# Stepwise mutation of a nanobody against a bacterial DUF4143 protein

The target is a bacterial protein containing a DUF4143 domain, and the sequence used here may represent only one domain of it. Its binding site consists of β-strands with neighbouring helices and loops. The binder is a 126-residue nanobody (VHH). All structures and effects on binding described here come from computational prediction, not from experiment.

Target sequence: MGGAFFEGWVVGETVKAFASLGRKADIYYWRSHDGLEVDLLIQIGTKIHPVEIKLTATPTPHHLKPLNSFRKLAGKDAAEKGLLVCRVKEMKPLPENNLALPWHEFPKWLRGELEKA

Starting nanobody sequence: QVQLVESGGGLVQPGGSLRLSCAASGSDFSSTAMGWYRQAPGKQRELVAHILLSSIIDYADSVKGRFTISRDNAKNTVYLQMNSLKPEDTAVYYCNEGPGVYRYDGDGWYGGGDSWGQGTQVTVSS

A model of the two together, with the target as the first chain:
Amino acid sequence: MGGAFFEGWVVGETVKAFASLGRKADIYYWRSHDGLEVDLLIQIGTKIHPVEIKLTATPTPHHLKPLNSFRKLAGKDAAEKGLLVCRVKEMKPLPENNLALPWHEFPKWLRGELEKA
Amino acid sequence: QVQLVESGGGLVQPGGSLRLSCAASGSDFSSTAMGWYRQAPGKQRELVAHILLSSIIDYADSVKGRFTISRDNAKNTVYLQMNSLKPEDTAVYYCNEGPGVYRYDGDGWYGGGDSWGQGTQVTVSS
Repeated sequence: MGGAFFEGWVVGETVKAFASLGRKADIYYWRSHDGLEVDLLIQIGTKIHPVEIKLTATPTPHHLKPLNSFRKLAGKDAAEKGLLVCRVKEMKPLPENNLALPWHEFPKWLRGELEKA
Repeated sequence: QVQLVESGGGLVQPGGSLRLSCAASGSDFSSTAMGWYRQAPGKQRELVAHILLSSIIDYADSVKGRFTISRDNAKNTVYLQMNSLKPEDTAVYYCNEGPGVYRYDGDGWYGGGDSWGQGTQVTVSS
């Protein structure tokens, strides 16, 4: 099953997390005029969390480019960390204030962020 | 259903300014992401500017530095301030949801609305 299924699962979990709080999901797909694309943007409180979703266990710098570019564009409206939801075995920091998050930990991460907001 | 009404167009000399307004009404209007588009005769409709939330703004290269998009959430209105207008800015201007901005409604992703208003004509001519 390719990346579209994996992305669909992450979106589904996001919608469920918001719904459990009685809220409509504040999520977006974004593409700039010059082709910058981020797989998922999640608004939590006053911040927008850019999320890239990749079927990989071995993140590379190329995977981080959309996260870094979005955070530069959005300035203070962007969350401090970009999030790469992927197949790593454990949460780990990545360059440029990004975070690799195991896919199965995404729902817990999201609920934690929603509770802090 | 969402109704979008563009206004503020007109005839202006090169170097002049205009401020366009886009008033939205209806129960399904998303105020989160909006864009201004334009279409000159014989050309394809193109994005001019879009704004996500209040501060995430993107401009086409041809208008950057001359046009400013903004919004007034209390009035459910988006604006386009157009300065230093050039003949090449002549077009019908439309507002709609921003391109590449999709929101999820529980059944799927829905992008910019399929319905376009009549637009507002901007003519820059000496």

Residues are numbered sequentially along each chain, not by an antibody scheme. In the starting model, the binder's CDR2 loop lies against target Trp30, Ile48 and the helix bearing Phe70, Leu73 and Ala74, and forms hydrogen bonds to His33 and Asp77. CDR3 runs along the target strand from Ile27 to Arg31 and also reaches Val11, Val15 and Leu40. Each step mutates the running best and is compared with it.

## 1. Serine 54 to arginine and tyrosine 102 to lysine

Mutating serine 54 to arginine in CDR2 and tyrosine 102 to lysine in CDR3 is predicted to strengthen binding, and this variant becomes the running best. Neither residue at binder position 54 holds a persistent target contact in these models. Lys102 retains the tyrosine's backbone hydrogen bond and packing with target Tyr29. These contacts do not explain the gain, and neither mutation can be credited alone.

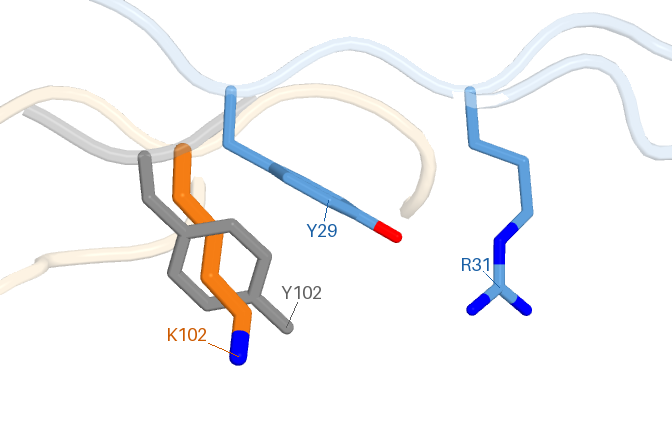
Tyrosine 102 to lysine beside target Tyr29 and Arg31, with the old side chain gray, the new one orange and target residues blue. Here and below, any dashes link polar atoms that lie close in one sampled model; a bond that most other predictions lack is treated as absent in the text.

## 2. Tyrosine 59 to tryptophan and arginine 103 to serine

With tyrosine 59 changed to tryptophan in CDR2 and arginine 103 to serine in CDR3, predicted affinity is lower, so both are dropped. Trp59 keeps the backbone hydrogen bond to target His33. The short Ser103 loses the arginine's packing against target Tyr28, and binder Tyr104 loses target Val11. A loosened CDR3 is a plausible cause, although the tryptophan may also contribute.

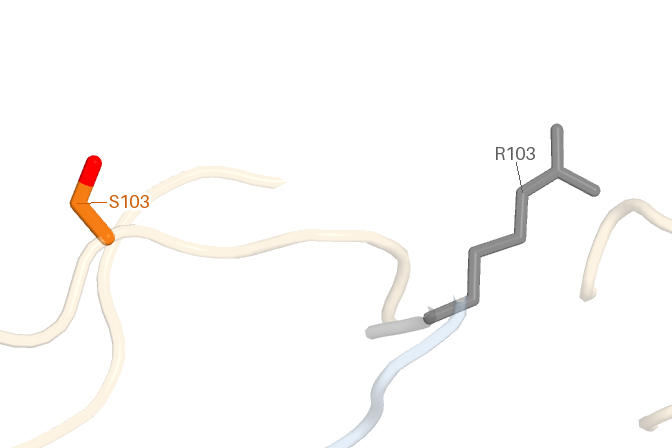
Arginine 103 to serine, with the old binder superposed on the new pose and no target residue near enough to draw.

## 3. Leucine 53 to proline and serine 55 to glycine

The CDR2 variant combining leucine 53 to proline with serine 55 to glycine underperforms in silico and is discarded. Pro53 touches target Tyr28 in place of Gln43 and Ile48, while Gly55 lacks the hydroxyl that bonded to target Asp77. Binder Asp58 trades target Ser32 for Leu73, and binder Ile56 and Val101 lose target Ile48 and Trp30, respectively. Both mutations alter backbone flexibility and may reshape the loop, but their effects cannot be separated.

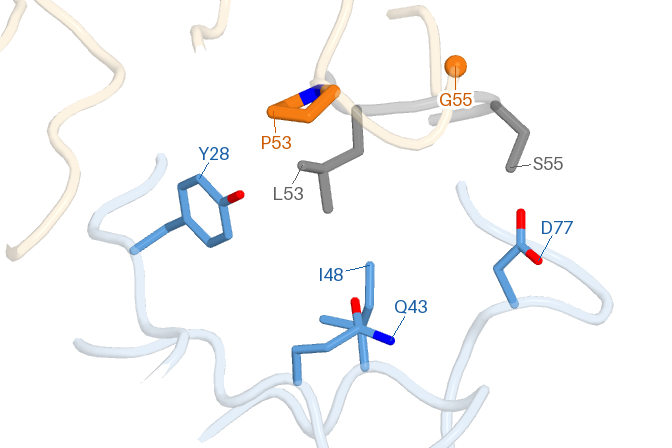
Leucine 53 to proline and serine 55 to glycine, with target Tyr28, Gln43, Ile48 and Asp77.

## 4. Valine 101 to isoleucine

Changing valine 101 to isoleucine in CDR3 leaves predicted affinity essentially unchanged, and the running best keeps valine. Both branched, nonpolar side chains rest against target Trp30. The additional carbon apparently finds nothing further to engage.

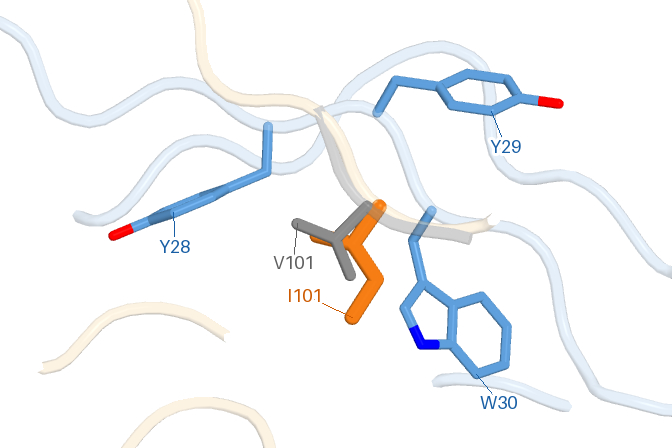
Valine 101 to isoleucine, with target Tyr28, Tyr29 and Trp30.

## 5. Isoleucine 57 to valine

The CDR2 mutation of isoleucine 57 to valine performs about equally in silico and is not adopted. The isoleucine only grazes target Leu73, and the valine brushes Leu73 and Trp30. Neighbouring binder Ile56 loses target Ile48 at no evident cost. Position 57 appears peripheral enough to tolerate this small trim.

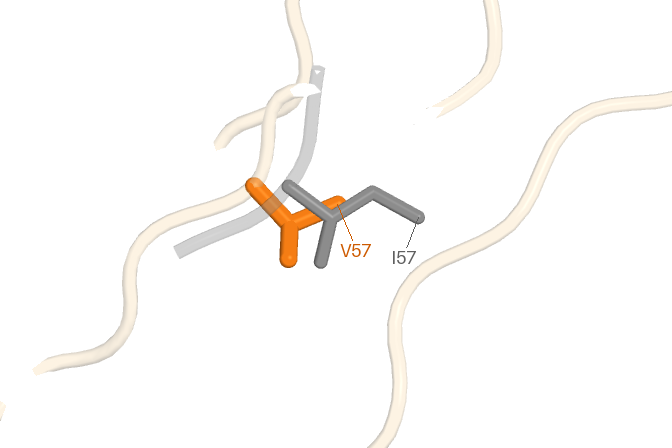
Isoleucine 57 to valine, with no target residue within drawing range.

## 6. Aspartate 58 to tyrosine

Mutating aspartate 58 to tyrosine in CDR2 is predicted to weaken binding, so aspartate stays. Asp58 lies against target Ser32 and His33 and forms hydrogen bonds to both the backbone and side chain of His33. The variant cannot be placed reliably, leaving its contacts unknown. A bulky ring probably cannot reproduce the bonding of a compact carboxylate at this loop.

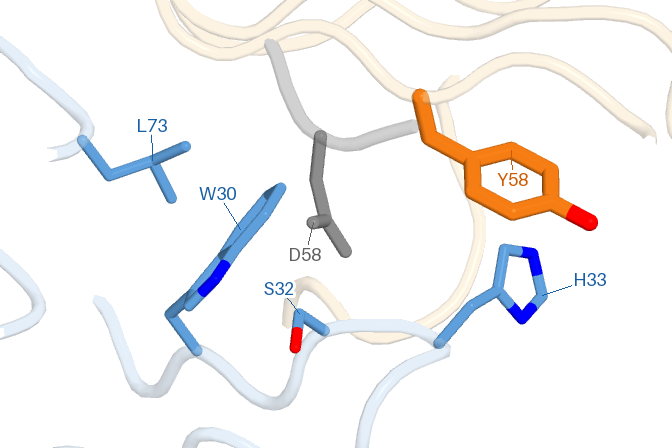
Aspartate 58 to tyrosine, with target Trp30, Ser32, His33 and Leu73.

## 7. Leucine 52 to asparagine

With leucine 52 mutated to asparagine in CDR2, the nanobody is expected to be a much weaker binder, and the mutation is rejected. Leu52 sits against the rings of target Tyr28 and Trp30, whereas the variant has no dependable binding pose. Asparagine is similar in size but polar, which suggests that this aromatic surface needs a hydrophobic partner.

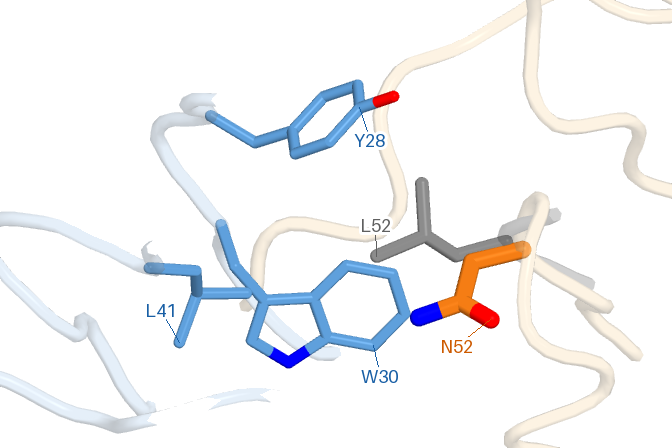
Leucine 52 to asparagine, with the variant superposed on the earlier pose beside target Tyr28, Trp30 and Leu41.

## 8. Leucine 53 to isoleucine

Predicted affinity is higher when leucine 53 is changed to isoleucine in CDR2, and the mutation is carried forward. The side chain keeps target Ile48 and exchanges polar Gln43 for aromatic Tyr28, while binder Ile56 loses Ile48. Branching nearer the backbone may fit this nonpolar surface better. Proline also reached Tyr28 in step 3 but lost Ile48, so touching both may be what matters, although that variant carried another mutation.

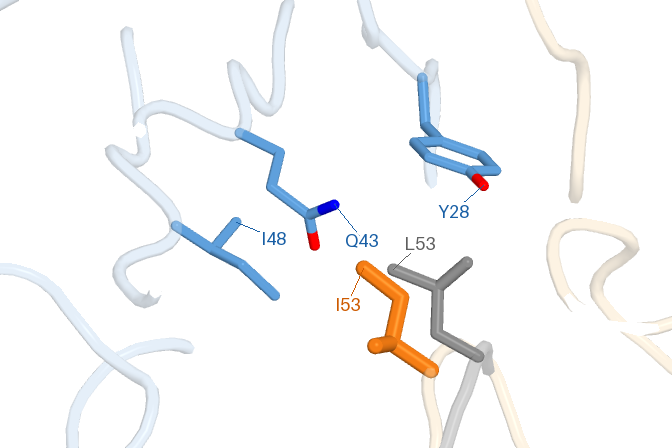
Leucine 53 to isoleucine, with target Tyr28, Gln43 and Ile48.

## 9. Isoleucine 56 to lysine

The mutation of isoleucine 56 to lysine in CDR2 is predicted to weaken binding greatly and is not kept. Ile56 nestles against target Phe70, Leu73, Ala74 and Asp77; for the lysine variant, the model settles on no trustworthy arrangement. Although Asp77 offers an opposite charge, the patch is mostly hydrophobic and probably suits a compact nonpolar residue better than a long charged one.

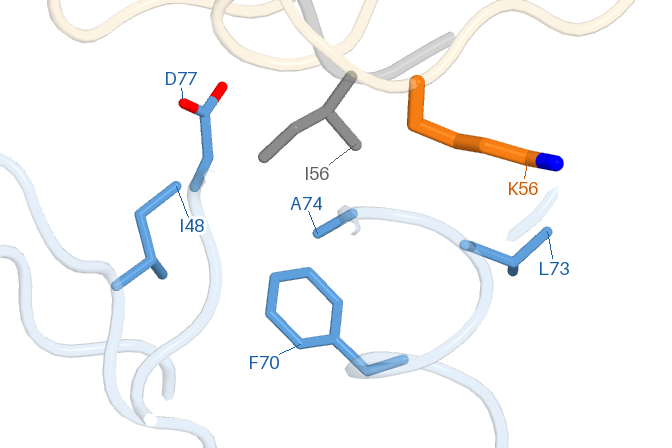
Isoleucine 56 to lysine, with target Ile48, Phe70, Leu73, Ala74 and Asp77.

## 10. Arginine 103 to tyrosine

Replacing arginine 103 with tyrosine in CDR3 gives a much lower predicted affinity, so arginine is retained. Both residues contact target Tyr28, and the only interaction lost is the hydrogen bond from binder framework residue Asp61 to target His33. This hardly accounts for so large a drop. Arginine's charge or flexibility may matter, since both tyrosine and the serine of step 2 lack them.

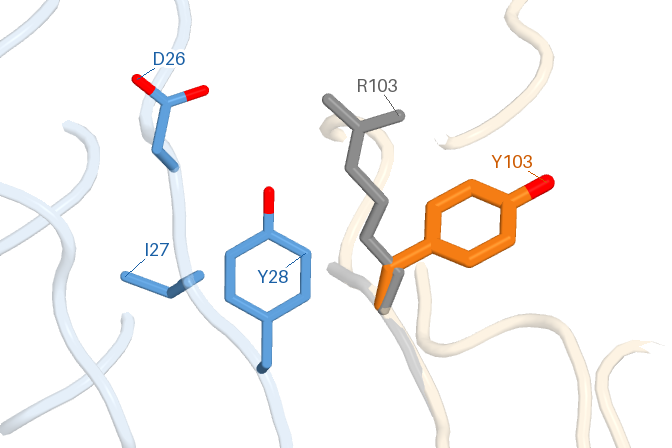
Arginine 103 to tyrosine, with target Asp26, Ile27 and Tyr28.

## 11. Leucine 52 to phenylalanine

The CDR2 variant with leucine 52 changed to phenylalanine outperforms the running best in silico and replaces it. In this background, Leu52 contacts only target Trp30, whereas Phe52 spans Tyr28, Trp30 and Leu41. Binder Ile56 loses its contact with target Asp77. The larger ring likely covers more hydrophobic surface, an interpretation consistent with the poor result for polar asparagine in step 7.

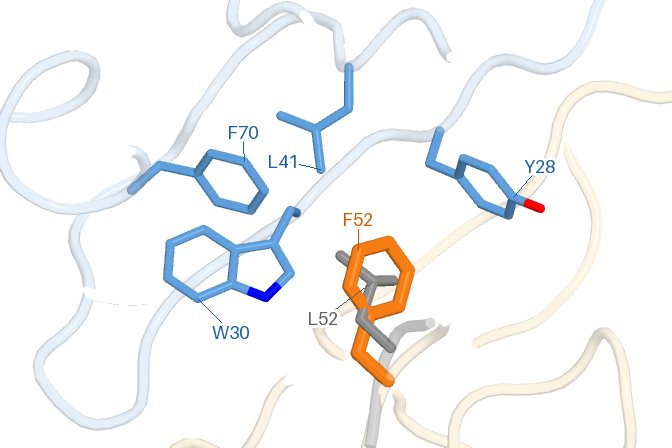
Leucine 52 to phenylalanine, with target Tyr28, Trp30, Leu41 and Phe70.

## 12. Tyrosine 59 to glutamine

Mutating tyrosine 59 to glutamine in CDR2 yields what is expected to be a weaker binder, and the running best stands. The backbone hydrogen bond to target His33 fades to a marginal contact, and binder Asp61 also loses its bond to His33. Binder Arg54, which by now lies against target Thr46 and Asp77, loses that packing, while Ser55 gains a bond to Asp77. An aromatic side chain may help position this backbone, as tryptophan preserved the bond in step 2.

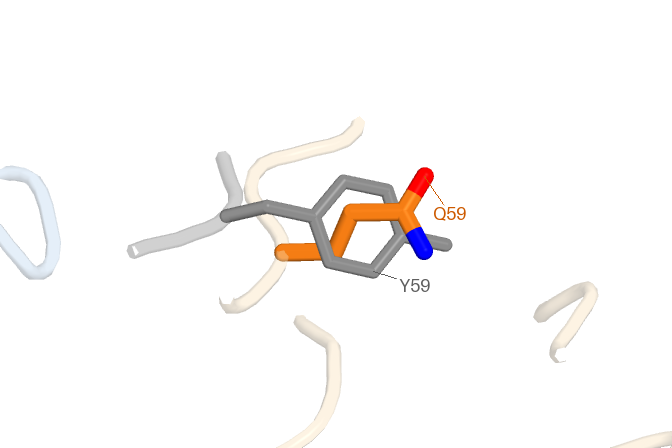
Tyrosine 59 to glutamine, with no target residue close enough to show.

## 13. Tryptophan 109 to phenylalanine

Predicted affinity is far lower for tryptophan 109 to phenylalanine in CDR3, and the mutation is discarded. The smaller ring keeps target Tyr28 and Tyr29 but exchanges Leu40 for Val11 and Ile27. Binder Ile56 regains target Asp77, and binder Asp61 loses its bond to target His33. The broader indole may seat the loop better, though the contacts explain the size of the loss only partly.

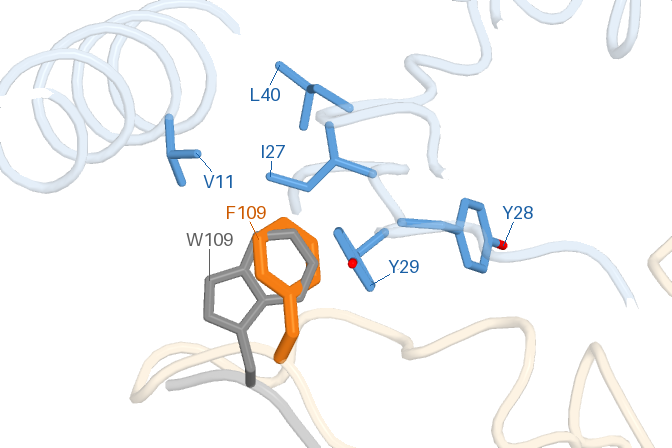
Tryptophan 109 to phenylalanine, with target Val11, Ile27, Tyr28, Tyr29 and Leu40.

## 14. Aspartate 105 to asparagine

The variant with aspartate 105 changed to asparagine in CDR3 underperforms in silico, so aspartate remains. Neither residue contacts the target consistently. In CDR2, Ser55 gains a bond to target Asp77 and Arg54 loses packing with target Thr46. No direct contact explains the result, but the negative charge may help organize CDR3.

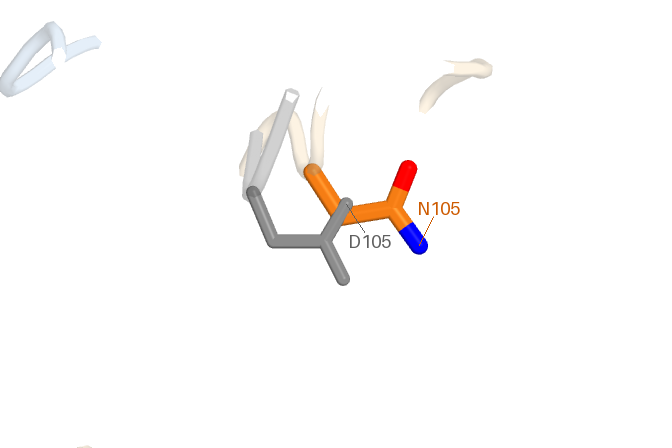
Aspartate 105 to asparagine, with no target residue near enough to include.

## 15. Arginine 54 to isoleucine

Changing arginine 54 to isoleucine in CDR2 is predicted to weaken binding sharply, and arginine is kept. In the running best, Arg54 forms a salt bridge with target Asp77 and hydrogen bonds to Gln43 and the Thr46 backbone. Isoleucine merely rests against Asp77. New contacts from binder Ser55 to target Asp77 and from binder Ile56 to target Phe70 apparently cannot replace this polar network.

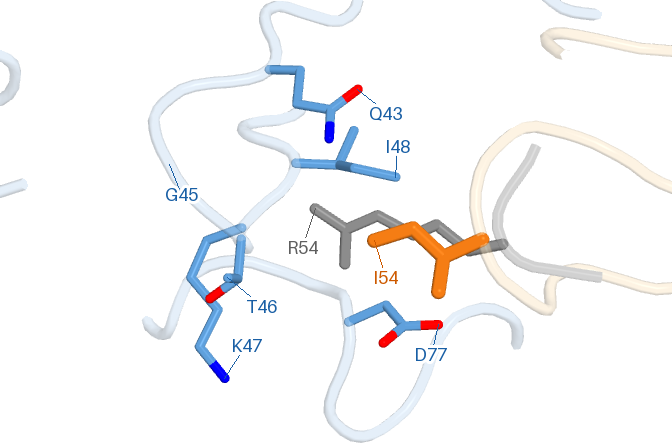
Arginine 54 to isoleucine, with target Gln43, Gly45, Thr46, Lys47, Ile48 and Asp77.

## 16. Isoleucine 56 to tyrosine

With isoleucine 56 mutated to tyrosine in CDR2, predicted affinity is much lower, and the variant is rejected. Tyr56 keeps target Leu73 but loses Ala74. Binder Ile53, Arg54 and Asp58 lose packing with target Tyr28, Thr46 and Ser32, respectively, although binder Ser55 gains hydrogen bonds to target Asp77. The ring may be too large and displace the loop. Like lysine in step 9, it is longer and more polar than isoleucine.

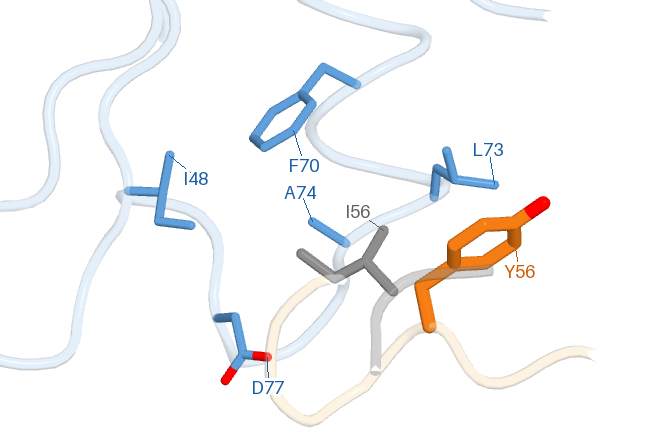
Isoleucine 56 to tyrosine, with target Ile48, Phe70, Leu73, Ala74 and Asp77.

## Final design and target preferences

The best design overall is that of step 11, carrying Phe52, Ile53, Arg54 and Lys102. Its predicted affinity is much higher than that of the starting nanobody, and its interface is modelled with moderate confidence.

Final nanobody sequence: QVQLVESGGGLVQPGGSLRLSCAASGSDFSSTAMGWYRQAPGKQRELVAHIFIRSIIDYADSVKGRFTISRDNAKNTVYLQMNSLKPEDTAVYYCNEGPGVKRYDGDGWYGGGDSWGQGTQVTVSS

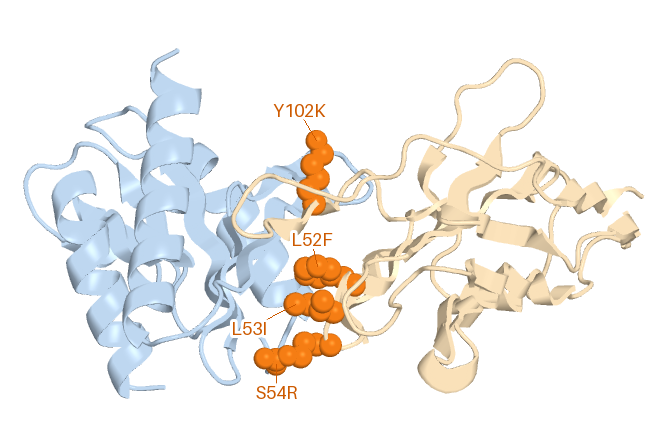
The final complex, with the target pale blue, the binder pale orange and side chains that differ from the start as orange spheres.

The predictions favor a hydrophobic centre in CDR2. Binder position 52 suits an aromatic ring over target Tyr28, Trp30 and Leu41, position 53 an isoleucine between Tyr28 and Ile48, and position 56 a compact aliphatic side chain against Leu73 and Ala74. Around this centre they favor matched polar groups: binder Arg54 at target Gln43, Thr46 and Asp77, and binder Asp58 at His33, supported by Tyr59 and Asp61.

In CDR3, the modelled interface relies on backbone hydrogen bonds from binder Gly100, Lys102 and Tyr104 to target Arg31, Tyr29 and Ile27. The predictions favor keeping binder Arg103 against target Tyr28, the large Trp109 against Tyr28, Tyr29 and Leu40, and Asp105 despite its lack of direct contact. The conservative changes tried at binder positions 57 and 101 are neutral.

The predictions argue against a small polar residue at binder position 52, a long charged or bulky residue at 56, a large ring at 58, a smaller ring at 109, loss of the ring at 59, and removal of the charges at 54, 103 and 105.